Side-chain changes in a nanobody directed at DsrE

The target is the bacterial sulfur reduction protein DsrE. Its binding site consists of two helical segments, a loop and a short strand at the end of the chain, and it mixes nonpolar side chains with a few polar and charged ones.

Target sequence: MSNTFCVTITHCKTDGDKATLGFVVANAAQGSEKQTMVFLSSDGVYCAVPEEMVKINEGGPFAPLKDLVEKFIKAGGKIYVCTPCMKKRGITEADLIEGATPAGGAALVEWLSNGSPSVAY

Starting nanobody (VHH) sequence: QVQLVETGGGSVQAGDSLTLSCAASERIDSFLIVGWYRQVPGKEREPVAALQVYSGFENYADSVEGRFTISRDNAKNTMYLRMSSLKPEDTAVYYCAALRLLPSGGYNMYWGQGTQVTVSS

In silico complex, binder last:
């Protein structure tokens, strides 16, 4: 059984709390030595867009979303961004933070089919 | 019931150091995030420092970065805020806080009672 983890996130602008908590959990998994992938779909694709991620600062105990995303990437976490969701919103690969990769749903299915546990936000 | 109890507050001179302690009634690793807040009368409570328990990620308010350090001692169920190079504007009531993830994907926040820190010029 591989030591992997997956966090799916479907909110950013629609629910900054869920976006933020999703990346807190992703960072916790990566910091627990699990190779972690975050799959961003629907509104969640904006978590990988610098111009939009900087607007998400829930405050309280949470770091700004930008800091959480950058930490996750620096720690070797993988970020996949739903290509059809990007096209629907006019987002191109050039709009994404370095370290985030456009991907289709097949990449998510493959990751999970290898036995990765997952949580959704 | 989770209980958090701050100690170590007091009056000091500008430039001094002070360490706050927060004893938790439960293990530190039962929380996802632990942190410190402060409140000046007439202002909203503001975050000072936070530690993501599993990733080790620390974040600090800009006004304290480089001067304050958050830490913990799991064996003692205690977290700390080491404050150095204190300034009069650091005068506030300091609160420890902890966040626990719920099975539903949400979270609970727990707060201490606060301890006064006063920095004279």
């Amino acid at each position: 059984m591989s030591n992997t983890f997956c966090v799916t996130i479907t909110h950013c602008k629609t629910d900054g709390d869920k976006a933020t908590l999703g990346f807190v959990v992703a960072n916790a998994a990566q910091g627990s030595e699990k190779q972690t992938m975050v799959f961003l779909s629907s509104d969640g694709v904006y978590c990988a867009v610098p111009e939009e991620m900087v607007k998400i600062n829930e405050g309280g105990p949470f770091a700004p979303l930008k800091d959480l995303v950058e930490k996750f990437i620096k720690a070797g976490g993988k970020i996949y961004v739903c290509t059809p969701c990007m096209k629907k919103r006019g987002i191109t690969e050039a709009d994404l933070i370095e370290g985030a990769t456009p991907a289709g749903g097949a990449a998510l299915v493959e990751w999970l089919s290898n036995g990765s546990p997952s949580v959704a936000y | 019931q989770v209980q958090l109890v701050e100690t170590g507050g007091g009056s000091v001179q500008a430039g001094d150091s002070l360490t706050l302690s927060c004893a938790a009634s439960e293990r530190i690793d039962s929380f996802l995030i632990v942190g410190w807040y402060r409140q000046v009368p007439g202002k909203e409570r503001e975050p000072v420092a936070a530690l993501q328990v599993y990733s080790g990620f620390e974040n600090y308010a800009d006004s304290v970065e480089g001067r304050f350090t958050i830490s913990r001692d799991n064996a003692k169920n205690t977290m700390y805020l080491r404050m150095s190079s204190l300034k009069p504007e650091d005068t506030a009531v300091y609160y420890c806080a902890a966040l626990r993830l719920l099975p539903s994907g949400g979270y609970n926040m727990y707060w201490g009672q606060g301890t006064q820190v006063t920095v004279s010029s």

Residues are numbered sequentially along each chain, not by an antibody scheme. All structures and binding outcomes are computed predictions, not measurements.

In the starting model, L32 and I33 of the binder's first complementarity-determining region (CDR1) meet at target V24. CDR2 lies against target N27, A28, A63, L68 and K71, and CDR3 against target L21, P61 and F62. Framework Y37 hydrogen-bonds to the backbone of target G60. Each candidate changes the binder and is compared with the baseline, the best design so far, from which it is made.

1. Computed against the baseline, I33→V is negative for binding. The CDR1 isoleucine rests on target V24, P61 and F62, whereas valine, one carbon smaller, reaches only P61. The extra carbon probably helps fill the space between the target's helix and loop, and I33 stays.

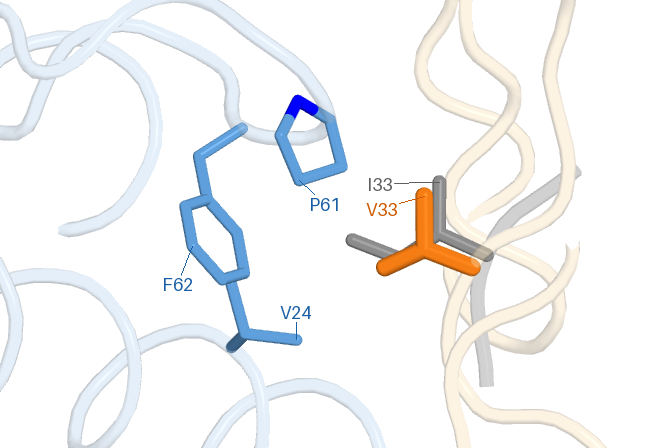
I33→V beside target V24, P61 and F62, with the old side chain gray, the new one orange and target residues blue. These views use one predicted model apiece and draw its polar contacts as dashes; the description keeps to bonds found in a majority of the models.

2. Swapping in L101→E is predicted to leave a far weaker binder. This CDR3 leucine lies against target L21, and with glutamate the complex has no reliable modelled arrangement. A likely cause is the cost of stripping water from a carboxylate beside a nonpolar surface. L101 is retained.

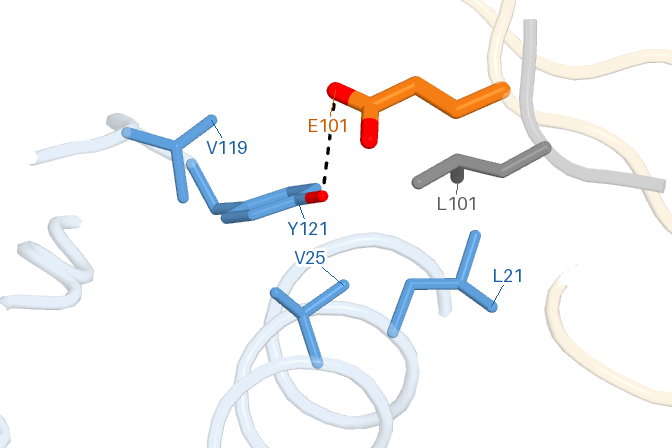
L101→E with target L21, V25, V119 and Y121.

3. Following S55→Y and N59→A, both in CDR2, the modelled complex is much less stable. In the baseline, S55 contacts target N27 and N59 contacts target A63, but the candidate cannot be placed with confidence. Crowding by tyrosine or loss of the asparagine's contact could be responsible, and neither change is kept.

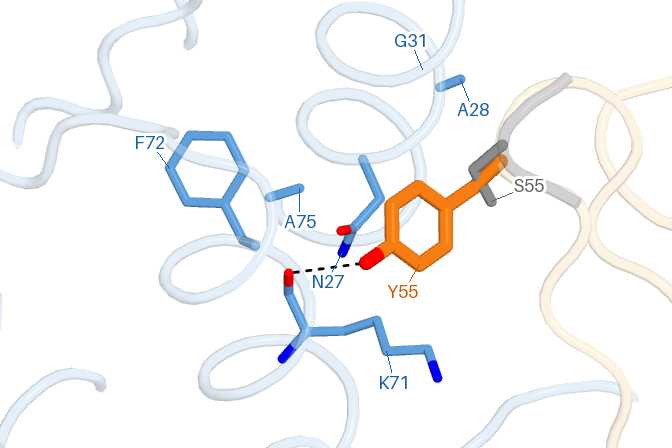
S55→Y near target N27, A28, G31 and K71.

4. On its own, S55→R is computed to be strongly negative for binding. The small serine beside target N27 becomes a long, positively charged residue, and the binder's position turns uncertain. Limited room against the helix would fit both this result and the tyrosine candidate, although charge may also matter. S55 remains.

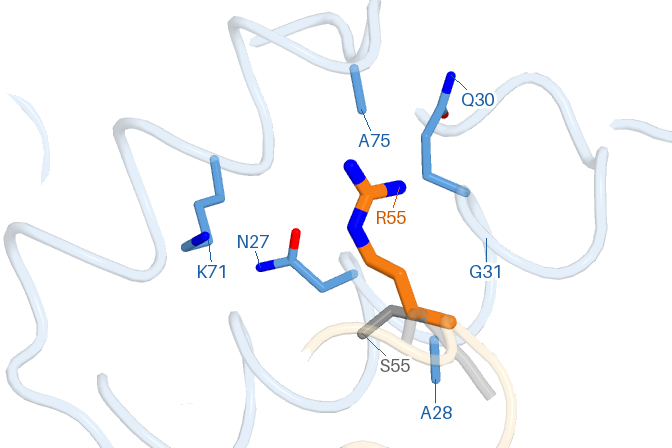
S55→R near target N27, Q30, G31 and K71.

5. Introducing G106→Y in CDR3 is expected to give about an equally good binder. Glycine makes no consistent contact, while tyrosine leans on target K18, and binder L101 gains a contact with target V25. These additions bring no evident benefit, for reasons the contacts do not reveal, so the baseline keeps G106.

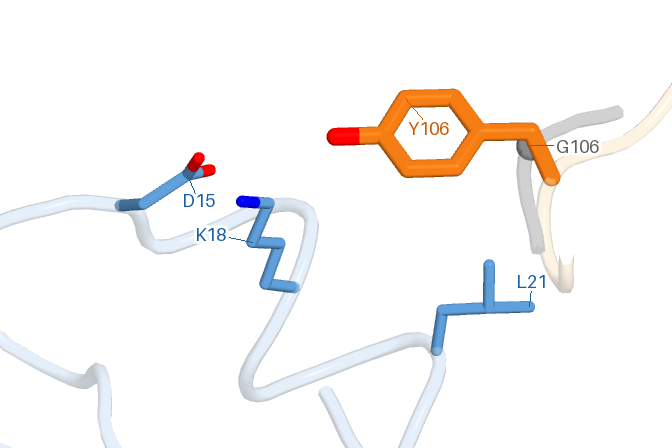
G106→Y with target D15, K18 and L21.

6. After F57→E, the predicted complex is far less stable. The CDR2 phenylalanine lies across target A63, L68 and K71, and glutamate leaves no dependable binding geometry. Although glutamate could in principle pair with the lysine, nonpolar contact with this patch appears to matter more. The change is dropped.

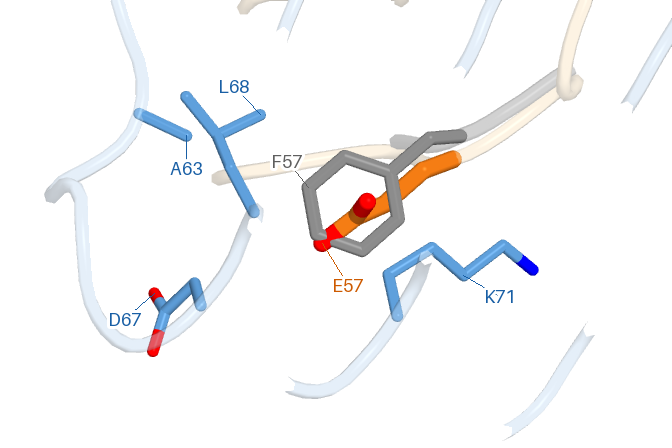
F57→E with target A63, D67, L68 and K71.

7. Computed against the baseline, Q52→E is strongly positive for binding. This CDR2 glutamine only grazes target V24, N27 and L68, and glutamate does the same while also brushing A63. So small a difference in contacts does not explain the gain. The two side chains have similar shapes, which suggests an electrostatic effect, perhaps involving target K71, though no salt bridge is seen. E52 enters the baseline.

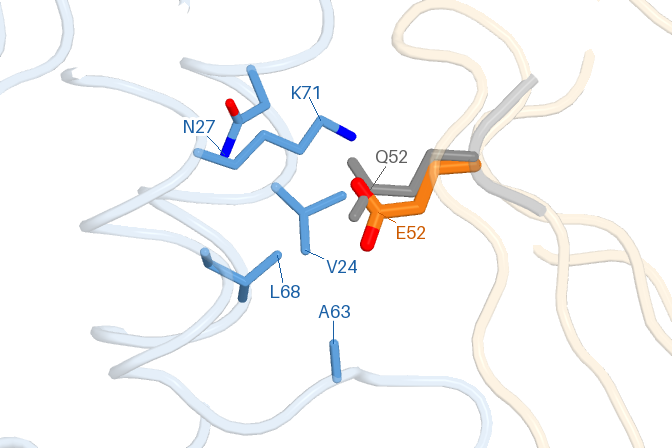
Q52→E among target V24, N27, A63, L68 and K71.

8. Swapping in L32→F and Y107→L is predicted to weaken binding greatly. In the baseline, L32 of CDR1 sits on target V24, and Y107 of CDR3 spans target L21 and F62. The candidate has no trustworthy placement. Both replacements are nonpolar, so a mismatch in shape is plausible, but it cannot be assigned to either position. Both are discarded.

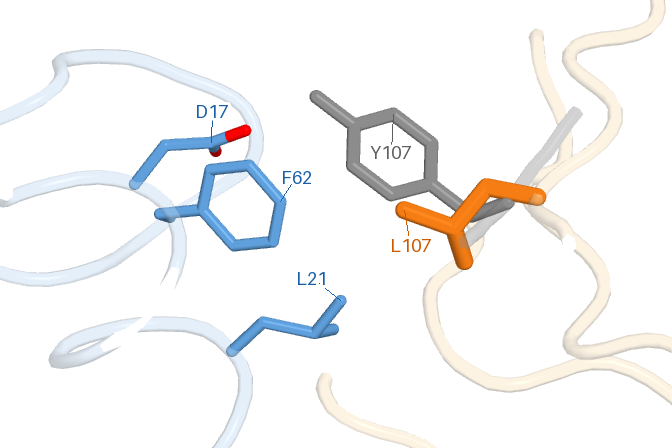
Y107→L, laid onto the baseline's pose, with target D17, L21 and F62.

9. Following Y54→H and G105→L, the modelled complex is more stable. In CDR2, histidine keeps the tyrosine's contact with target A28. In CDR3, glycine only skims target L21 and Y121, whereas leucine settles against V119 and Y121 and forms a backbone hydrogen bond to Y121. This attachment to the terminal strand is a plausible source of the gain, but neither change is tested alone. Both are carried forward.

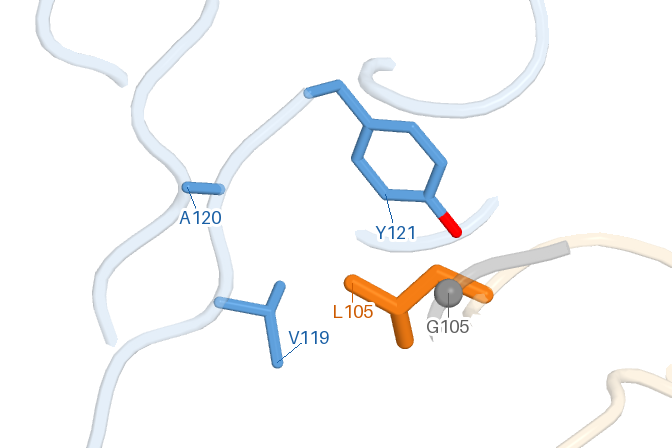
G105→L beside target V119, A120 and Y121.

10. Relative to the new baseline, F57→L is computed to be positive for binding. Phenylalanine here touches target A63, D67, L68 and K71, and leucine keeps only L68 and K71. Elsewhere, binder S55 gains a backbone hydrogen bond to target K71 and binder N59 bonds to the backbone of target P61, while binder I33 loses contact with P61. The smaller nonpolar side chain may let CDR2 seat better. L57 joins the baseline.

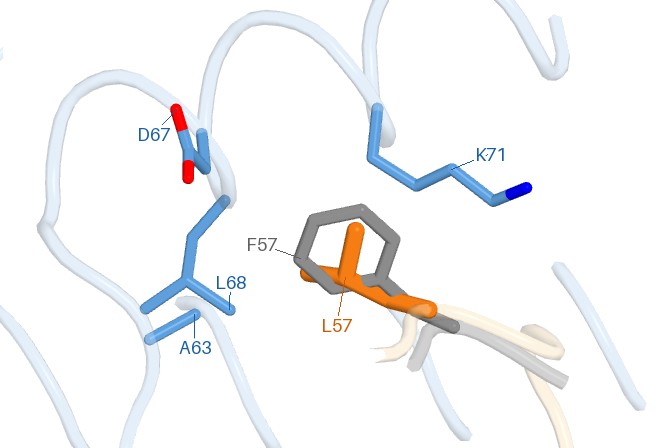
F57→L with target A63, D67, L68 and K71.

11. Introducing L57→N is expected to leave a weaker binder. Asparagine retains target K71 but loses L68, and both newly gained hydrogen bonds disappear, although binder I33 regains target P61. Asparagine is close to leucine in size but polar, so compactness alone seems insufficient at this position. L57 is retained.

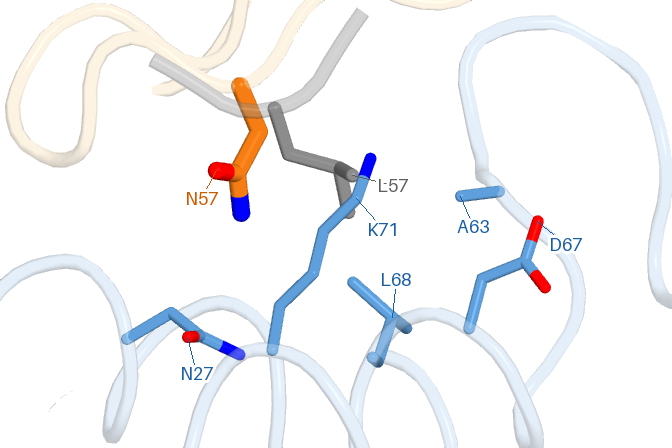
L57→N with target N27, A63, D67, L68 and K71.

12. After E52→R, the predicted complex is much less stable. Glutamate lightly touches target V24, N27, A63 and L68, while arginine yields no well-defined complex. The order of glutamate, then glutamine, then arginine is consistent with a preference for negative charge, though arginine's bulk could contribute. E52 stays.

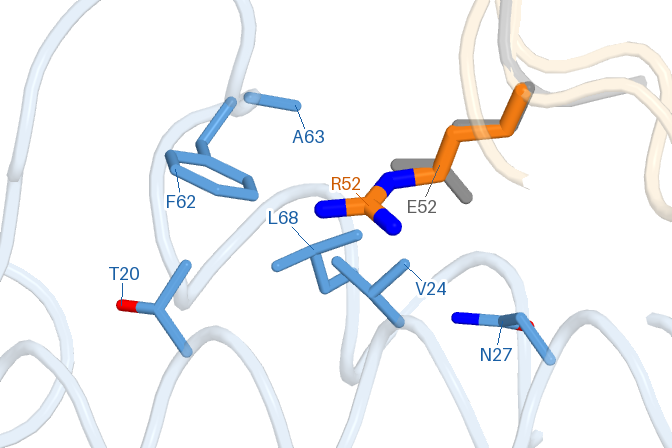
E52→R, laid onto the baseline's pose, with target V24, N27, A63 and L68.

13. Together, L101→F and Y107→F are computed to be strongly negative for binding. L101, which now rests on target V25, gives way to a ring that only grazes target Y121. F107 keeps target L21 but loses F62. Binder L105 also loses its packing and hydrogen bond at the terminal strand, suggesting that one or both changes displace the CDR3 loop. Neither is adopted.

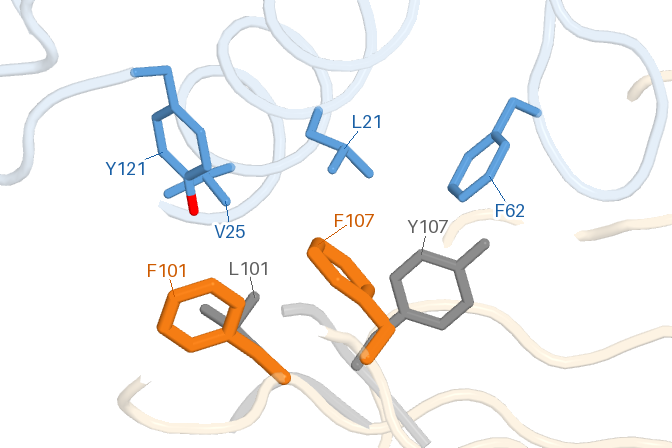
L101→F and Y107→F with target L21, V25, F62 and Y121.

14. Swapping in I33→P and S55→H is predicted to give a far weaker binder. In the baseline, I33 contacts target V24 and F62, and S55 contacts target N27 and hydrogen-bonds to K71. The candidate's binding mode is unresolved. Proline may distort the CDR1 backbone, and histidine may crowd the helix, but the effects are not separated. The baseline is unchanged.

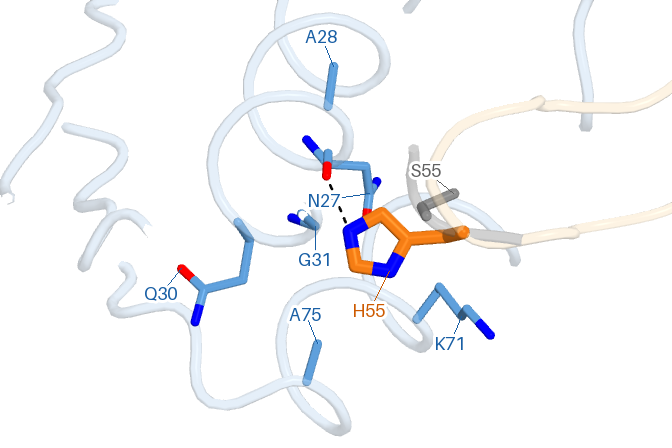
S55→H near target N27, A28, G31 and K71.

15. Following I33→R and L99→I, the modelled complex is far less stable. Binder I33 and CDR3 residue L99 both lie against target F62, and the candidate finds no convincing fit. Arginine would bring charge into a nonpolar cluster, while isoleucine branches closer to the backbone than leucine. Either could disrupt packing, and neither is kept.

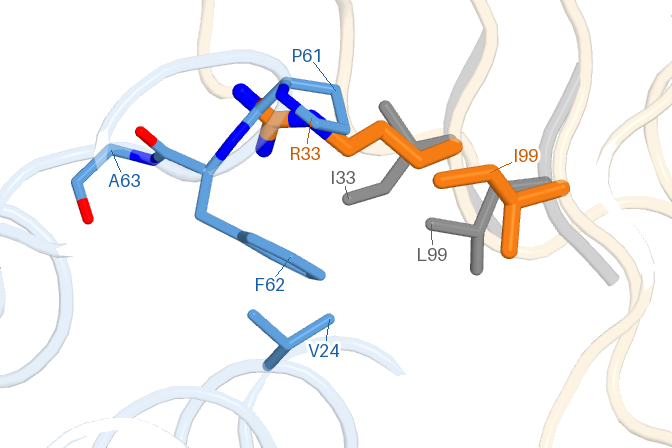
I33→R and L99→I, laid onto the baseline's pose, with target V24, P61, F62 and A63.

The best design overall is candidate 10, which carries Q52→E, Y54→H, F57→L and G105→L. Its interface is modelled with confidence, and its predicted binding is far better than that of the starting nanobody.

Final sequence: QVQLVETGGGSVQAGDSLTLSCAASERIDSFLIVGWYRQVPGKEREPVAALEVHSGLENYADSVEGRFTISRDNAKNTMYLRMSSLKPEDTAVYYCAALRLLPSLGYNMYWGQGTQVTVSS

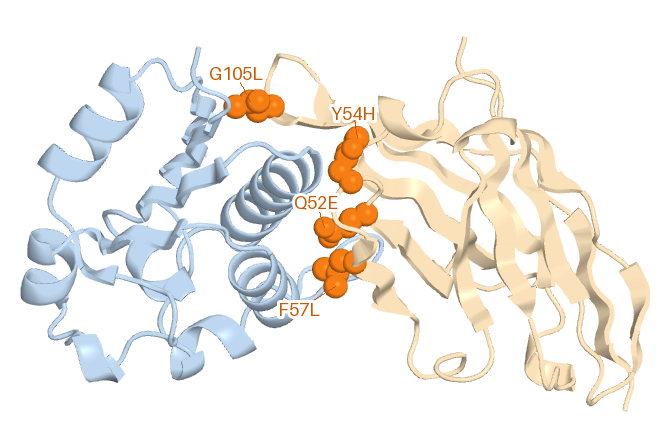
The whole final complex, with the target pale blue, the binder pale orange and the side chains that differ from the start as orange spheres.

Against this target, the predictions favor a closely fitted nonpolar core. Binder L32, I33, L99, L101 and Y107 together cover target L21, V24, V25 and F62, while binder P47, A50 and M109 meet the target loop at G60 and P61. Leucine at binder position 105, favored in combination with H54, extends the interface to target V119 and Y121. In CDR2, the predictions favor glutamate at 52, a small serine at 55 and a medium-sized nonpolar leucine at 57, with S55 and N59 supplying hydrogen bonds.

They disfavor shortening binder I33 to valine, glutamate at 101, polar or acidic residues at 57, and arginine at 52 or 55. Paired changes that reshape the core also fare poorly, even when the new side chains are nonpolar. Added contacts alone, as with tyrosine at 106, do not ensure better predicted binding.